The target is a YlbF family regulator from Archaeoglobaceae, and the chain shown may be one domain of it. The binder is a small designed protein of 64 residues. Every structure and binding effect described here is a computed prediction; nothing has been measured.

Target sequence: MNDVIRQKAVDLAKSIAESEEYKEFVSTEEVLKQDELAQSLLIEFQEKQQEFISKQLMGEMDEALLDSLTSLQNRLNELDSVKNFMEAYTKLVNLLGEVGDLISQELDFDFGEVYRS

Starting binder: MSKEEKKEFLENMLQNATIIFIMQLRVLEKASGLSKKEKKILLEEAKKNFIDIKYYVKKELEKL

Predicted starting complex, target first:
């Protein structure tokens, strides 16, 4: 990467880091990390989700596991720390998408299609 | 489970898997006690797990 491109990329990243979207993402991330209930539920969810998908691939429907996952999802969705993080993440991803769209427009090339496929 | 209930279940599964994946990436990026190689291995593992979940959800949603 030449020095001009490098410096422009760094300047862009610094501007994104000062955005309301990025600041809210970092703020909600810290709240989510400190929410011990959310963290405990996310860990349990990940473990049960891995077990559920493994059983589904073997053709096994474990209804007790399905009920447990549904309950965990409902509990997670009710936590403000989880809701606020997802809202902030969505806004940040939208900002990053707008930046990518501008780059694609200047180059007459859809980078998003190449990476998302 | 109704079609609508299954759709909501699958969408919530993807949302929570996304949360977990994002947090894993943020932890690995900030980890000071891991080598560059160790970070790469853990990142590829997290990506694989997330891709598997996305594929599963996509295929199940197509069945509705």
């Amino acid at each position: 990467m030449n020095d001009v491109i490098r410096q422009k990329a760094v300047d862009l990243a610094k501007s994104i880091a000062e955005s309301e979207e990025y600041k809210e993402f970092v703020s909600t991330e810290e709240v989510l990390k400190q929410d011990e209930l959310a963290q405990s539920l996310l860990i349990e969810f990940q473990e049960k989700q891995q077990e559920f998908i493994s059983k589904q691939l073997m053709g096994e429907m474990d209804e007790a596991l399905l009920d447990s996952l549904t309950s965990l999802q409902n509990r997670l969705n009710e936590l403000d720390s989880v809701k606020n993080f997802m809202e902030a993440y969505t806004k940040l991803v939208n900002l990053l998408g707008e930046v990518g769209d501008l780059i694609s427009q200047e180059l007459d090339f859809d980078f998003g299609e190449v990476y998302r496929s | 489970m109704s079609k609508e209930e299954k759709k909501e279940f699958l969408e919530n599964m993807l949302q929570n898997a996304t949360i977990i994946f994002i947090m894993q990436l943020r932890v690995l990026e900030k980890a000071s006690g891991l080598s560059k190689k160790e970070k790469k291995i853990l990142l590829e593992e997290a990506k694989k797990n997330f891709i598997d979940i996305k594929y599963y959800v996509k295929k199940e949603l197509e069945k509705l």

### Mutant 1: Phe9 to Tyr, Ile22 to Tyr, Ile53 to Phe

In the starting design, binder Phe9 lies against target Phe52, Leu66, Leu69, Thr70 and Gln73, and its backbone hydrogen-bonds to Gln73. Binder Ile22 meets target Phe25, Phe85 and Tyr89, while binder Ile53 touches target Gln49 and Ile53.

The triple mutant's affinity for the target is estimated to be far lower than that of the starting design, which remains the current lead. The whole binder settles differently. Tyr9 keeps only Leu66 and a hydrogen bond to Thr70, and Tyr22 keeps only Tyr89; Phe53 adds target Phe52. A likely reason is that two polar hydroxyl groups suit these largely apolar surroundings poorly.

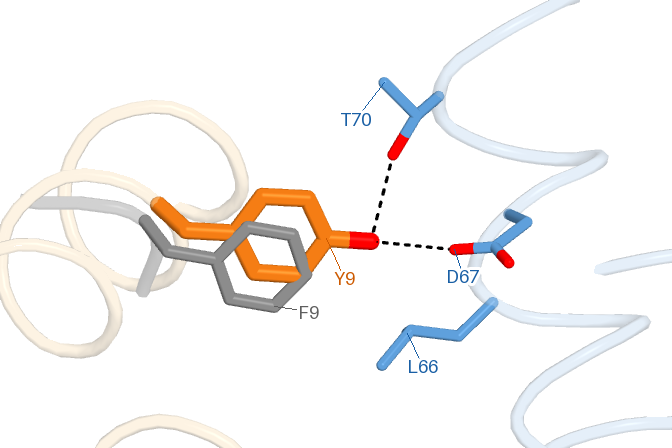
Phe9 to Tyr near target Leu66, Asp67 and Thr70, with the old binder laid onto the new pose; the old side chain is gray, the new one orange and the target's residues blue. Here and below, any dashes link polar atoms that lie close in one sampled model; the discussion ignores those that don't recur across predictions.

### Mutant 2: Ile19 to Arg, Met23 to Ile, Arg26 to Tyr

Binder Ile19 contacts target Leu42, Phe85 and Met86. Met23 rests on target Leu32 and Lys33. Arg26 covers target Phe25 and forms a salt bridge with Glu29.

If this mutant is tested, it should come out well behind the current lead, which stays unchanged. The model finds no trustworthy placement for it, so there are no new contacts to interpret. The mutations put a charge in an apolar contact and remove the charge that pairs with Glu29; either could plausibly contribute.

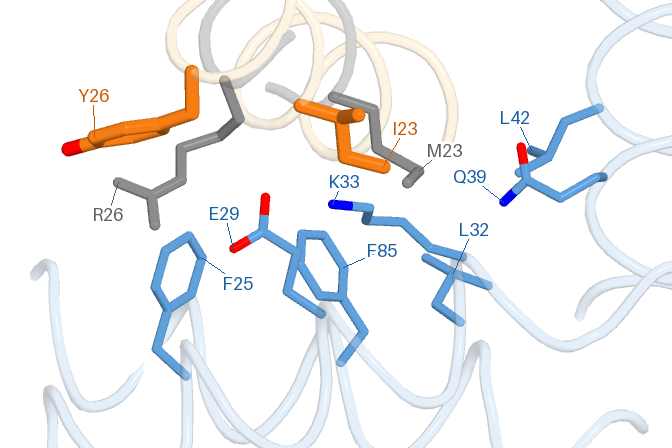
Met23 to Ile and Arg26 to Tyr, laid onto the earlier design's pose, near target Phe25, Glu29, Leu32 and Lys33.

### Mutant 3: Asn12 to Ala, Ile20 to Met, Ile22 to Ala

Binder Asn12 touches target Gln73 and hydrogen-bonds to Asn77. Ile20 sits against target Leu42 and Gln46, and Ile22 against Phe25, Phe85 and Tyr89.

In a word, the predicted result is much worse, and the current lead is kept. Ala12 loses the hydrogen bond to Asn77, and Ala22 no longer reaches Phe25. Met20 actually gains target Ile43. The likeliest weakness is lost side-chain volume at position 22 together with the lost polar contact at 12, though their shares cannot be separated.

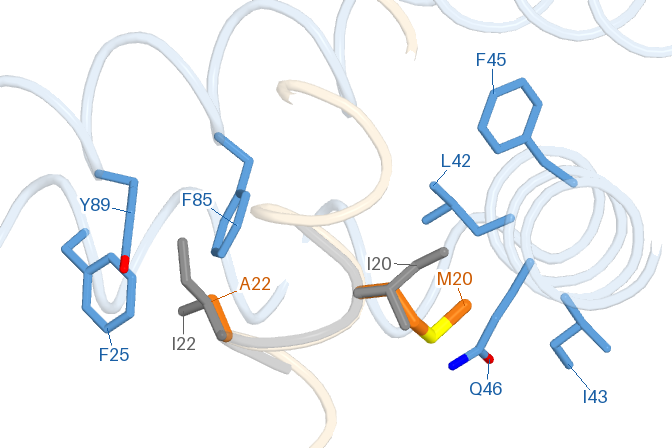
Ile20 to Met and Ile22 to Ala near target Phe25, Leu42, Ile43, Gln46, Phe85 and Tyr89.

### Mutant 4: Gln15 to Gly, Asn16 to His, Tyr56 to Leu

Binder Gln15 hydrogen-bonds to target Asn77 and touches Met86. Asn16 meets target Phe45. Tyr56 covers target Phe52, Ile53 and Gln56, with a hydrogen bond to Gln56.

Summary: a predicted setback, so the lead does not change. His16 gains Gln73, Leu76 and a hydrogen bond to Asn77, but Gly15 makes only marginal contact with Met86, and Leu56 retains only Ile53. The loss of the aromatic ring at position 56 probably outweighs some of what His16 gains.

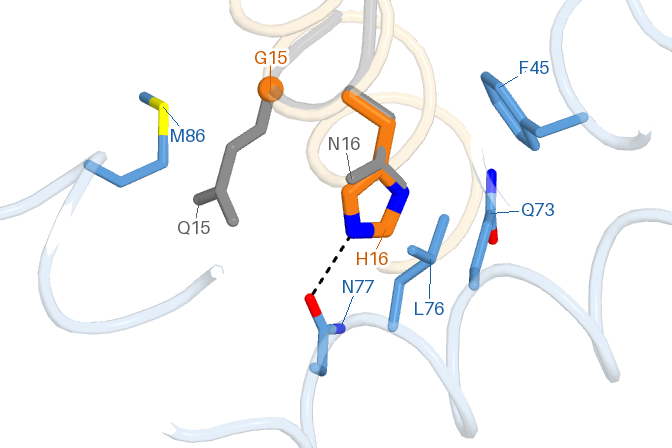
Asn16 to His and Gln15 to Gly near target Phe45, Gln73, Leu76, Asn77 and Met86.

### Mutant 5: Phe9 to Ile, Ile19 to Leu, Ile20 to Arg

These three binder residues still have their original partners: Phe9 the Phe52–Gln73 patch, Ile19 the group of Leu42, Phe85 and Met86, and Ile20 the pair Leu42 and Gln46.

The mutant's affinity is estimated to be far lower than that of the current lead, which is retained. Ile9 holds only Leu66. Leu19 keeps all its partners, while Arg20 trades Leu42 for Ile43 and a hydrogen bond to Gln46. The shrunken contact at position 9 is a plausible cause, since Ile lacks the flat aromatic ring of Phe.

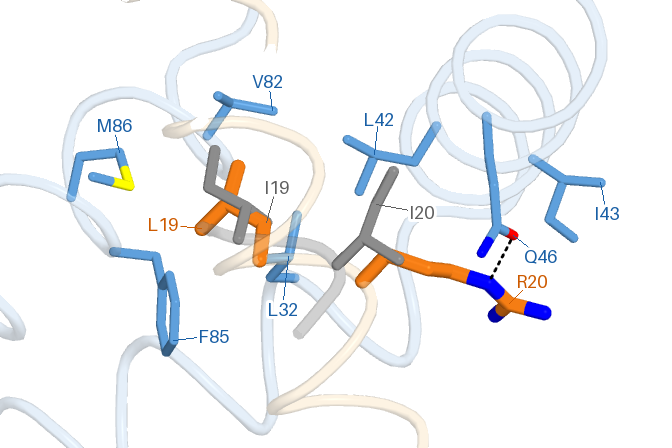
Ile19 to Leu and Ile20 to Arg near target Leu42, Ile43, Gln46, Phe85 and Met86.

### Mutant 6: Met13 to Asn, Met23 to Leu, Gln24 to Ala

Binder Met13 touches target Phe45, Gln49 and Phe52, and its backbone hydrogen-bonds to Gln49 and Gln73. Met23 lies on Leu32 and Lys33; Gln24 only grazes Gln46.

If tested, this mutant should come out behind the current lead, which carries on. Asn13 gains a side-chain hydrogen bond to Gln49 but loses Phe52 and both backbone bonds. Leu23 keeps Met23's partners, and Ala24 has no lasting contact. The likelier problem is therefore at position 13, where a polar side chain replaces an apolar one beside Phe52.

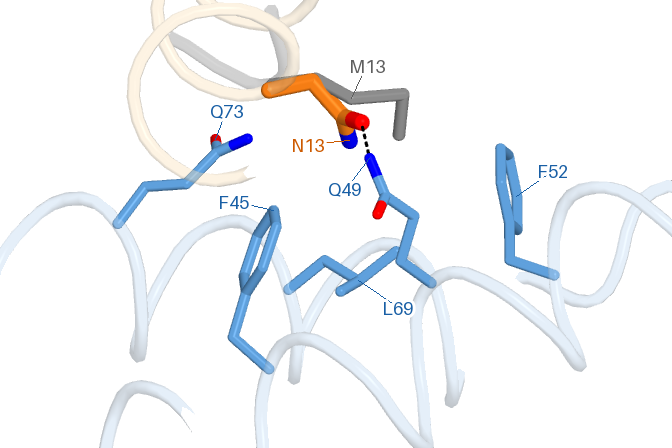
Met13 to Asn near target Phe45, Gln49, Phe52 and Gln73.

### Mutant 7: Met1 to Phe, Met13 to Ala, Ile19 to Val

Binder Met1 touches target Leu66. Met13 and Ile19 have the contacts already described.

In a word: worse, by prediction, and the lead stands. Phe1 still meets Leu66, and Val19 keeps Leu42, Phe85 and Met86. Ala13, however, is left with only faint contact to Phe45, Gln49 and Gln73. It is probably too small to fill the space Met13 occupies.

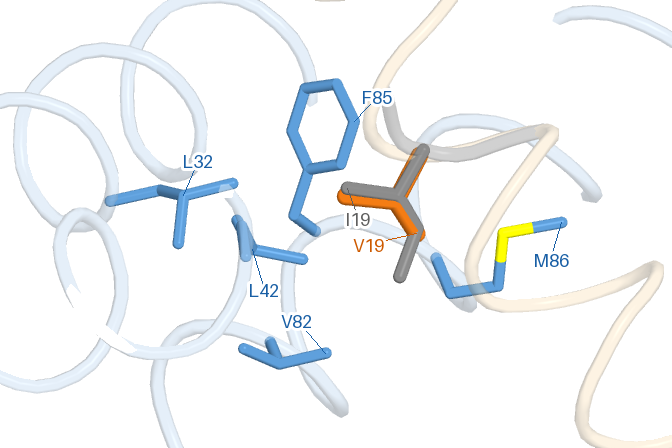
Ile19 to Val near target Leu42, Val82, Phe85 and Met86.

### Mutant 8: Asn16 to Ser, Ala17 to Gly, Gln24 to Gly

Binder Asn16 contacts target Phe45, Ala17 lies at the fringe of Phe45 and Gln49, and Gln24 grazes Gln46.

Summary: a large predicted setback, with no change of lead. Ser16 still meets Phe45, so the contacts at the mutated positions change little. Two new glycines within one helix may make it more flexible, which would fit the result without proving it.

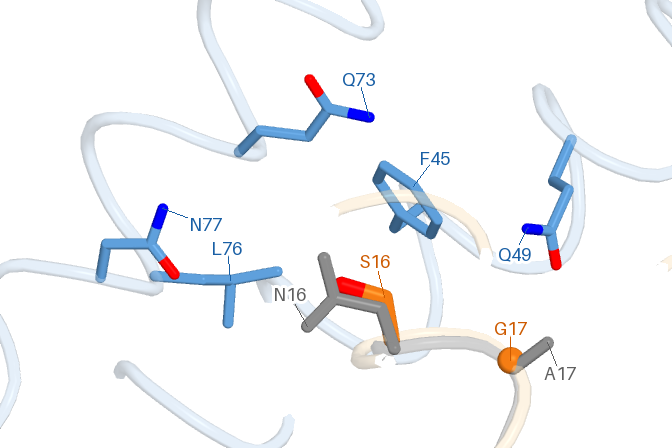
Asn16 to Ser and Ala17 to Gly near target Phe45, Gln49, Gln73 and Leu76.

### Mutant 9: Phe21 to Tyr, Met23 to Leu, Ile53 to Gly

Binder Phe21 has no lasting contact with the target. Met23 rests on Leu32 and Lys33, and binder Ile53 on target Gln49 and Ile53.

The mutant's affinity is estimated to be higher than that of the current lead, so it becomes the new lead, carrying Tyr21, Leu23 and Gly53. Leu23 keeps both partners, Tyr21 remains free of the target, and Gly53 barely reaches its old neighbors. The backbone of Met13 also loses its bond to Gln49. These contacts do not explain the gain.

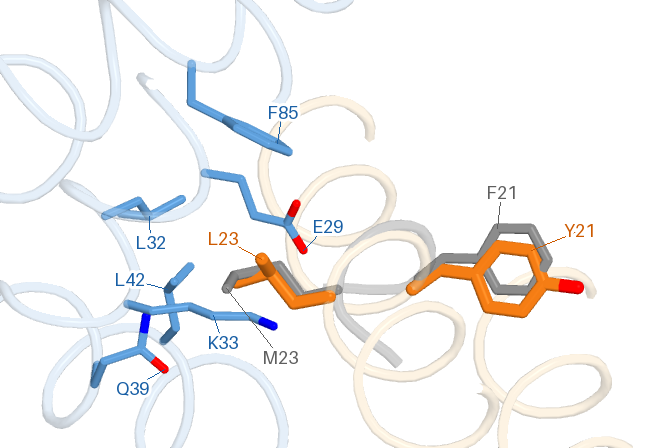
Met23 to Leu and Phe21 to Tyr near target Glu29, Leu32, Lys33 and Phe85.

### Mutant 10: Met13 to Ala, Ile22 to Leu, Gln24 to Asp

In this lead, binder Met13 touches target Phe45, Gln49 and Phe52, with a backbone hydrogen bond to Gln73. Ile22 meets Phe25, Phe85 and Tyr89, and Gln24 skims Gln46.

If tested, the mutant should come out far behind the current lead, which is kept. Its placement on the target cannot be predicted reliably, so no contact-level cause can be assigned.

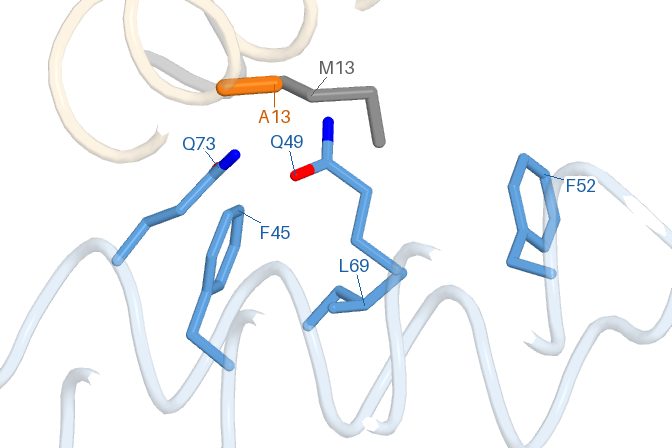
Met13 to Ala near target Phe45, Gln49, Phe52 and Gln73.

### Mutant 11: Phe9 to Leu, Asn16 to Phe, Ile22 to Leu

Binder Phe9 spans target Phe52, Leu66, Leu69, Thr70 and Gln73; Asn16 meets Phe45; Ile22 meets Phe25, Phe85 and Tyr89.

In a word, much worse, according to the prediction; the lead is unchanged. Phe16 gains Leu42, Gln73 and Leu76, and Leu22 keeps its partners. Leu9, though, has only weak contact with Leu66, Leu69 and Gln73. New contacts at 16 apparently fail to compensate for the aromatic ring missing at 9.

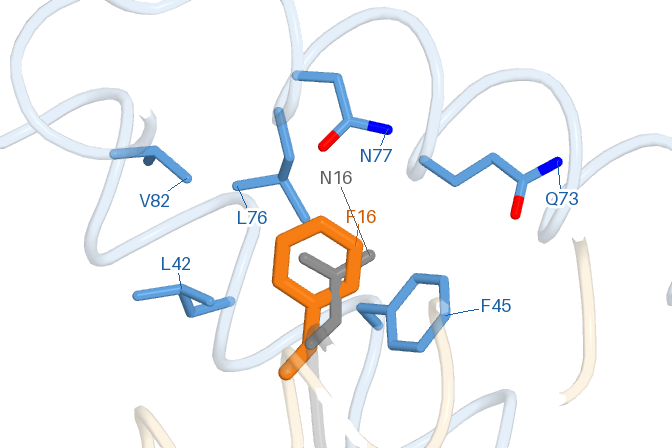
Asn16 to Phe near target Leu42, Phe45, Gln73 and Leu76.

### Mutant 12: Phe9 to Ala, Gln15 to Glu, Ile22 to Leu

Phe9 and Ile22 keep the partners just listed, and binder Gln15 touches target Met86.

Summary: a large predicted setback; the lead remains. The binder shifts its position. Ala9 and Glu15 have no lasting contact, while Leu22 exchanges Phe25 for Met86. Removing nearly all of the side chain at position 9 is a reasonable candidate for the cause.

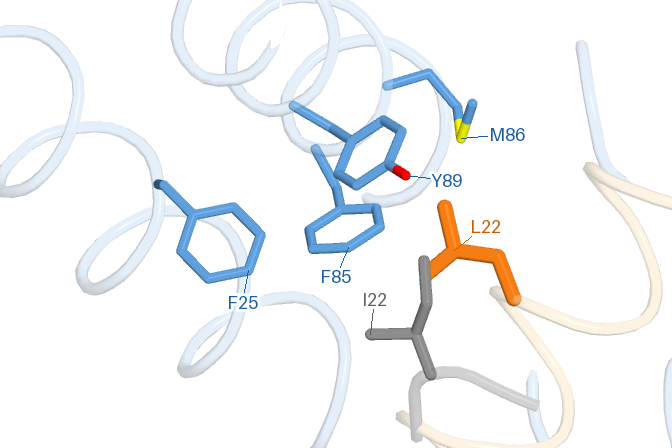
Ile22 to Leu near target Phe25, Phe85, Met86 and Tyr89.

### Mutant 13: Ile20 to Phe, Asn49 to Leu, Gly53 to Arg

Binder Ile20 now contacts target Leu42, Phe45 and Gln46. Asn49 only brushes Gln46 and Gln50, and Gly53 only brushes Gln49 and Ile53.

The mutant's affinity is estimated to be lower than the current lead's, so the lead holds. Phe20 loses Phe45, and Arg53 gains firmer contact with Gln49 and Ile53. Nearby, Met13 loses Phe45 and Phe52, and Tyr56 loses Phe52. Perhaps the larger Phe20 fits less well, but the mutations are not separated.

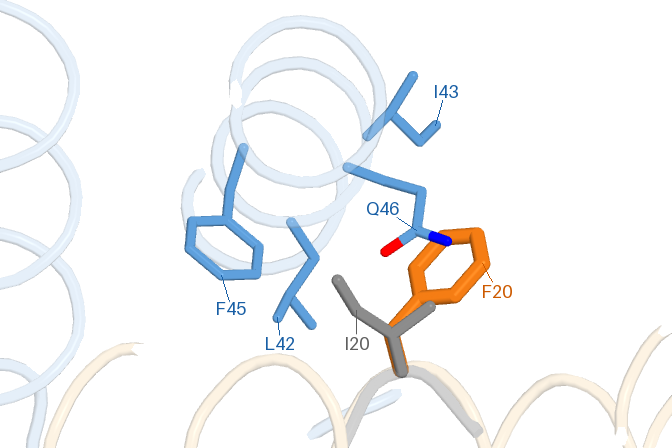
Ile20 to Phe near target Leu42, Ile43, Phe45 and Gln46.

### Mutant 14: Phe9 to Leu, Gln24 to Glu, Asp52 to Ala

Binder Phe9 holds its broad apolar patch and the backbone bond to Gln73. Gln24 and Asp52 lie at the margins, near target Gln46 and Ile53.

If tested, this mutant should come out far behind the current lead, which is retained. Leu9 keeps Leu66 and Leu69 but loses Phe52, Thr70, Gln73 and the backbone bond. Glu24 and Ala52 have no lasting contact. The missing aromatic ring again offers a plausible reason.

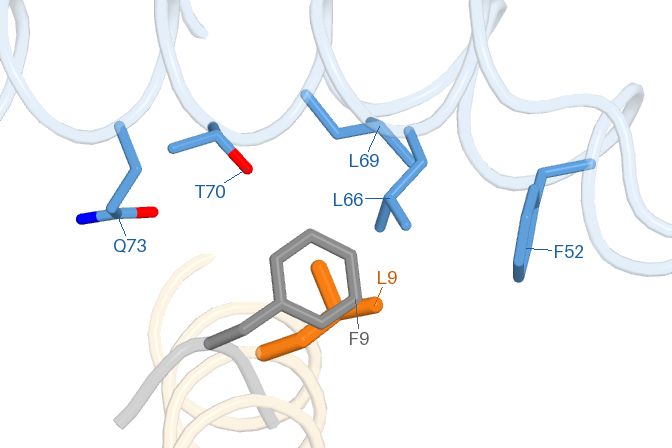
Phe9 to Leu near target Phe52, Leu66, Leu69, Thr70 and Gln73.

### Mutant 15: Asn12 to Ser, Ile19 to Ser, Ile20 to Leu

Binder Asn12 touches target Gln73 and hydrogen-bonds to Asn77. Ile19 meets Leu42, Phe85 and Met86; Ile20 meets Leu42, Phe45 and Gln46.

In a word: much worse, again by prediction, and the lead stays. Ser12 preserves both of its interactions, and Leu20 loses only Phe45. Ser19 retains just Met86. A small polar side chain is probably a poor replacement in that apolar pocket.

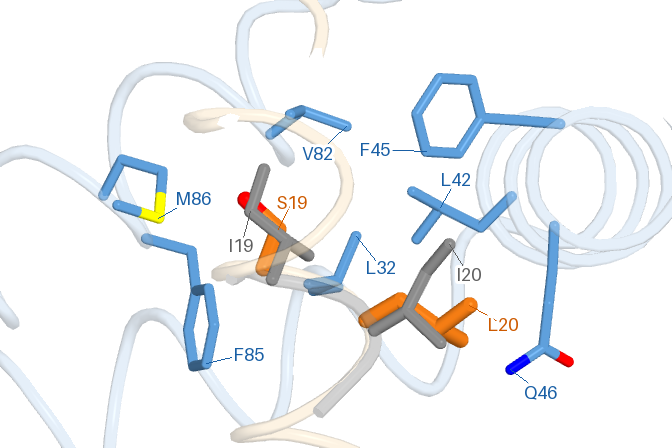
Ile19 to Ser and Ile20 to Leu near target Leu42, Phe45, Gln46, Phe85 and Met86.

### Mutant 16: Asn16 to Ile, Gly53 to Val, Tyr56 to Phe

Binder Asn16 contacts target Phe45. Gly53 barely meets Gln49 and Ile53, and Tyr56 covers Phe52, Ile53 and Gln56 with a hydrogen bond to Gln56.

Summary: a predicted improvement. This mutant becomes the current lead, with Ile16, Val53 and Phe56 carried forward. Ile16 adds Gln73 and Leu76, Val53 makes firm contact with Gln49 and Ile53, and Phe56 keeps all three neighbors without the hydrogen bond. Added apolar contact probably helps, although the share of each mutation is unknown.

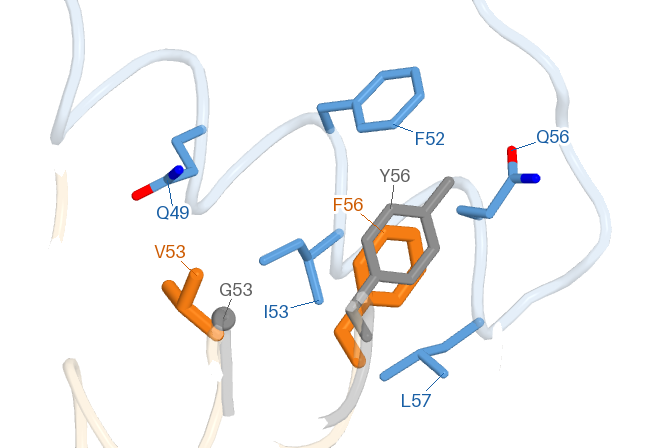
Tyr56 to Phe and Gly53 to Val near target Gln49, Phe52, Ile53 and Gln56.

### Mutant 17: Ile16 to Tyr, Leu23 to Asn, Arg26 to Trp

Binder Ile16 meets target Phe45, Gln73 and Leu76. Leu23 rests on Leu32 and Lys33, and Arg26 on Phe25 while pairing with Glu29.

The mutant's affinity is estimated to be far lower than that of the current lead, which is kept. Tyr16 retains its partners and adds hydrogen bonds to Asn77. Asn23 leaves its old partners for a hydrogen bond to Gln39, and Trp26 touches Val26, Glu29 and Lys33 without a salt bridge. Losing the charge pair with Glu29 is a likely contributor.

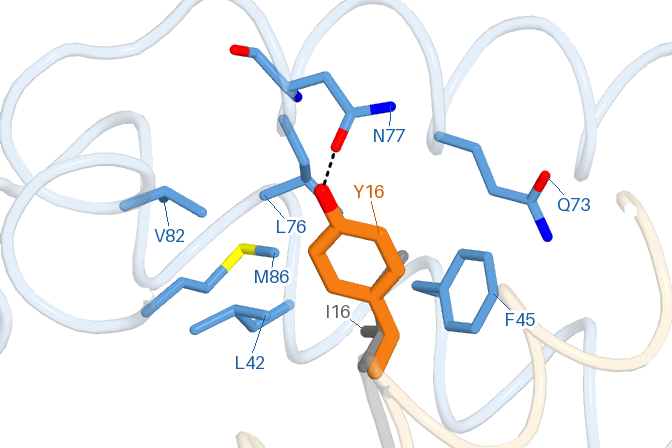
Ile16 to Tyr near target Phe45, Gln73, Leu76 and Asn77.

### Mutant 18: Met1 to Pro, Lys6 to Tyr, Met13 to Ser

Binder Met1 touches target Leu66, and Lys6 has no lasting contact. Met13 now lies against Gln49 and Ile53, with a backbone hydrogen bond to Gln49.

If tested, this mutant should come out ahead of the current lead, so it takes over, carrying Pro1, Tyr6 and Ser13. Pro1 keeps Leu66, and Tyr6 gains Met61. Ser13 keeps the backbone bond and adds a side-chain hydrogen bond to Gln73. A small polar residue plausibly suits the neighboring glutamines, but Tyr6 may contribute as well.

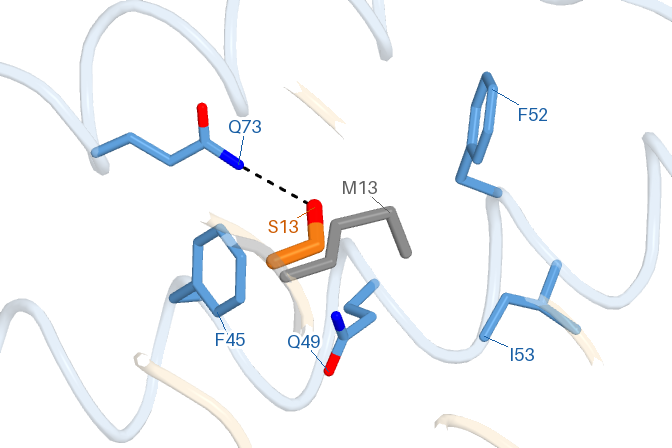
Met13 to Ser near target Phe45, Gln49, Phe52, Ile53 and Gln73.

### Mutant 19: Ser13 to Val, Gln24 to Asn, Val53 to Phe

Binder Ser13 hydrogen-bonds to target Gln49 through its backbone and to Gln73 through its side chain. Gln24 grazes Gln46, and Val53 meets Gln49 and Ile53.

In a word, the prediction is much worse, and the lead is not replaced. Val13 touches Phe45 and shifts its backbone bond to Gln73. Asn24 and Phe53 keep their predecessors' partners, but Phe9 loses Phe52, Gln73 and its backbone bond. Val cannot form Ser13's side-chain hydrogen bond, which may be part of the cost.

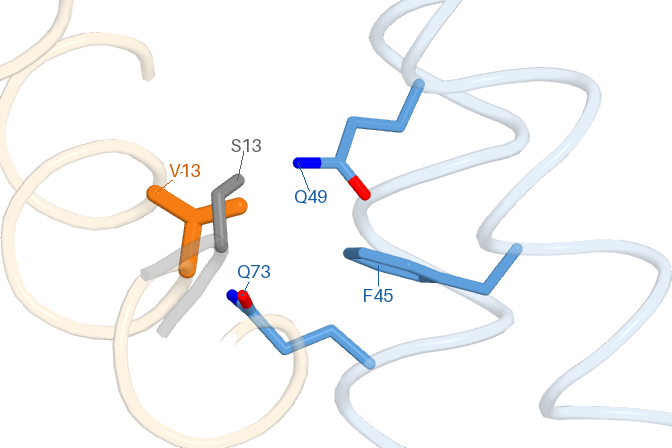
Ser13 to Val near target Phe45, Gln49 and Gln73.

### The best design and its lessons

The overall best is the mutant with Pro1, Tyr6 and Ser13, built on the two earlier leads. Its affinity is predicted to be far higher than the starting design's.

Final binder: PSKEEYKEFLENSLQIATIIYILQLRVLEKASGLSKKEKKILLEEAKKNFIDVKYFVKKELEKL

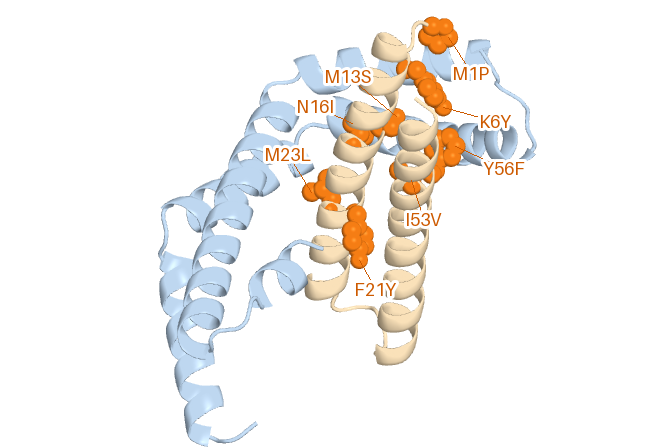
The whole final complex, with the target pale blue, the binder pale orange and the side chains that differ from the start shown as orange spheres.

This target presents a largely apolar helical surface edged with polar and charged groups. The predictions favor keeping Phe9 against Phe52, Leu66 and Leu69: Tyr, Ile, Leu and Ala all appear there only in losing mutants. They also favor Ile at 19, 20 and 22, facing the region from Phe25 and Leu42 to Phe85 and Tyr89. Even substitutions that keep most contacts there belong to losing combinations, so their individual costs remain uncertain.

At position 16, a compact apolar Ile is favored over the polar or aromatic alternatives tried. Position 56 favors an aromatic ring, with Phe in the best design, and position 53 favors modest Val over Phe or Arg. Leu23 suits Leu32 in the lead, though the same mutation also occurs in a losing mutant. Arg26 should stay to pair with Glu29. Near Gln49 and Gln73, Ser13 is favored in the final context, while Asn, Ala and Val occur only in losing mutants.

What the predictions advise against is placing charge or small polar groups in the apolar center, trimming Phe9, or giving up the Arg26 salt bridge. Because mutations were always combined, these are preferences to test, not rules.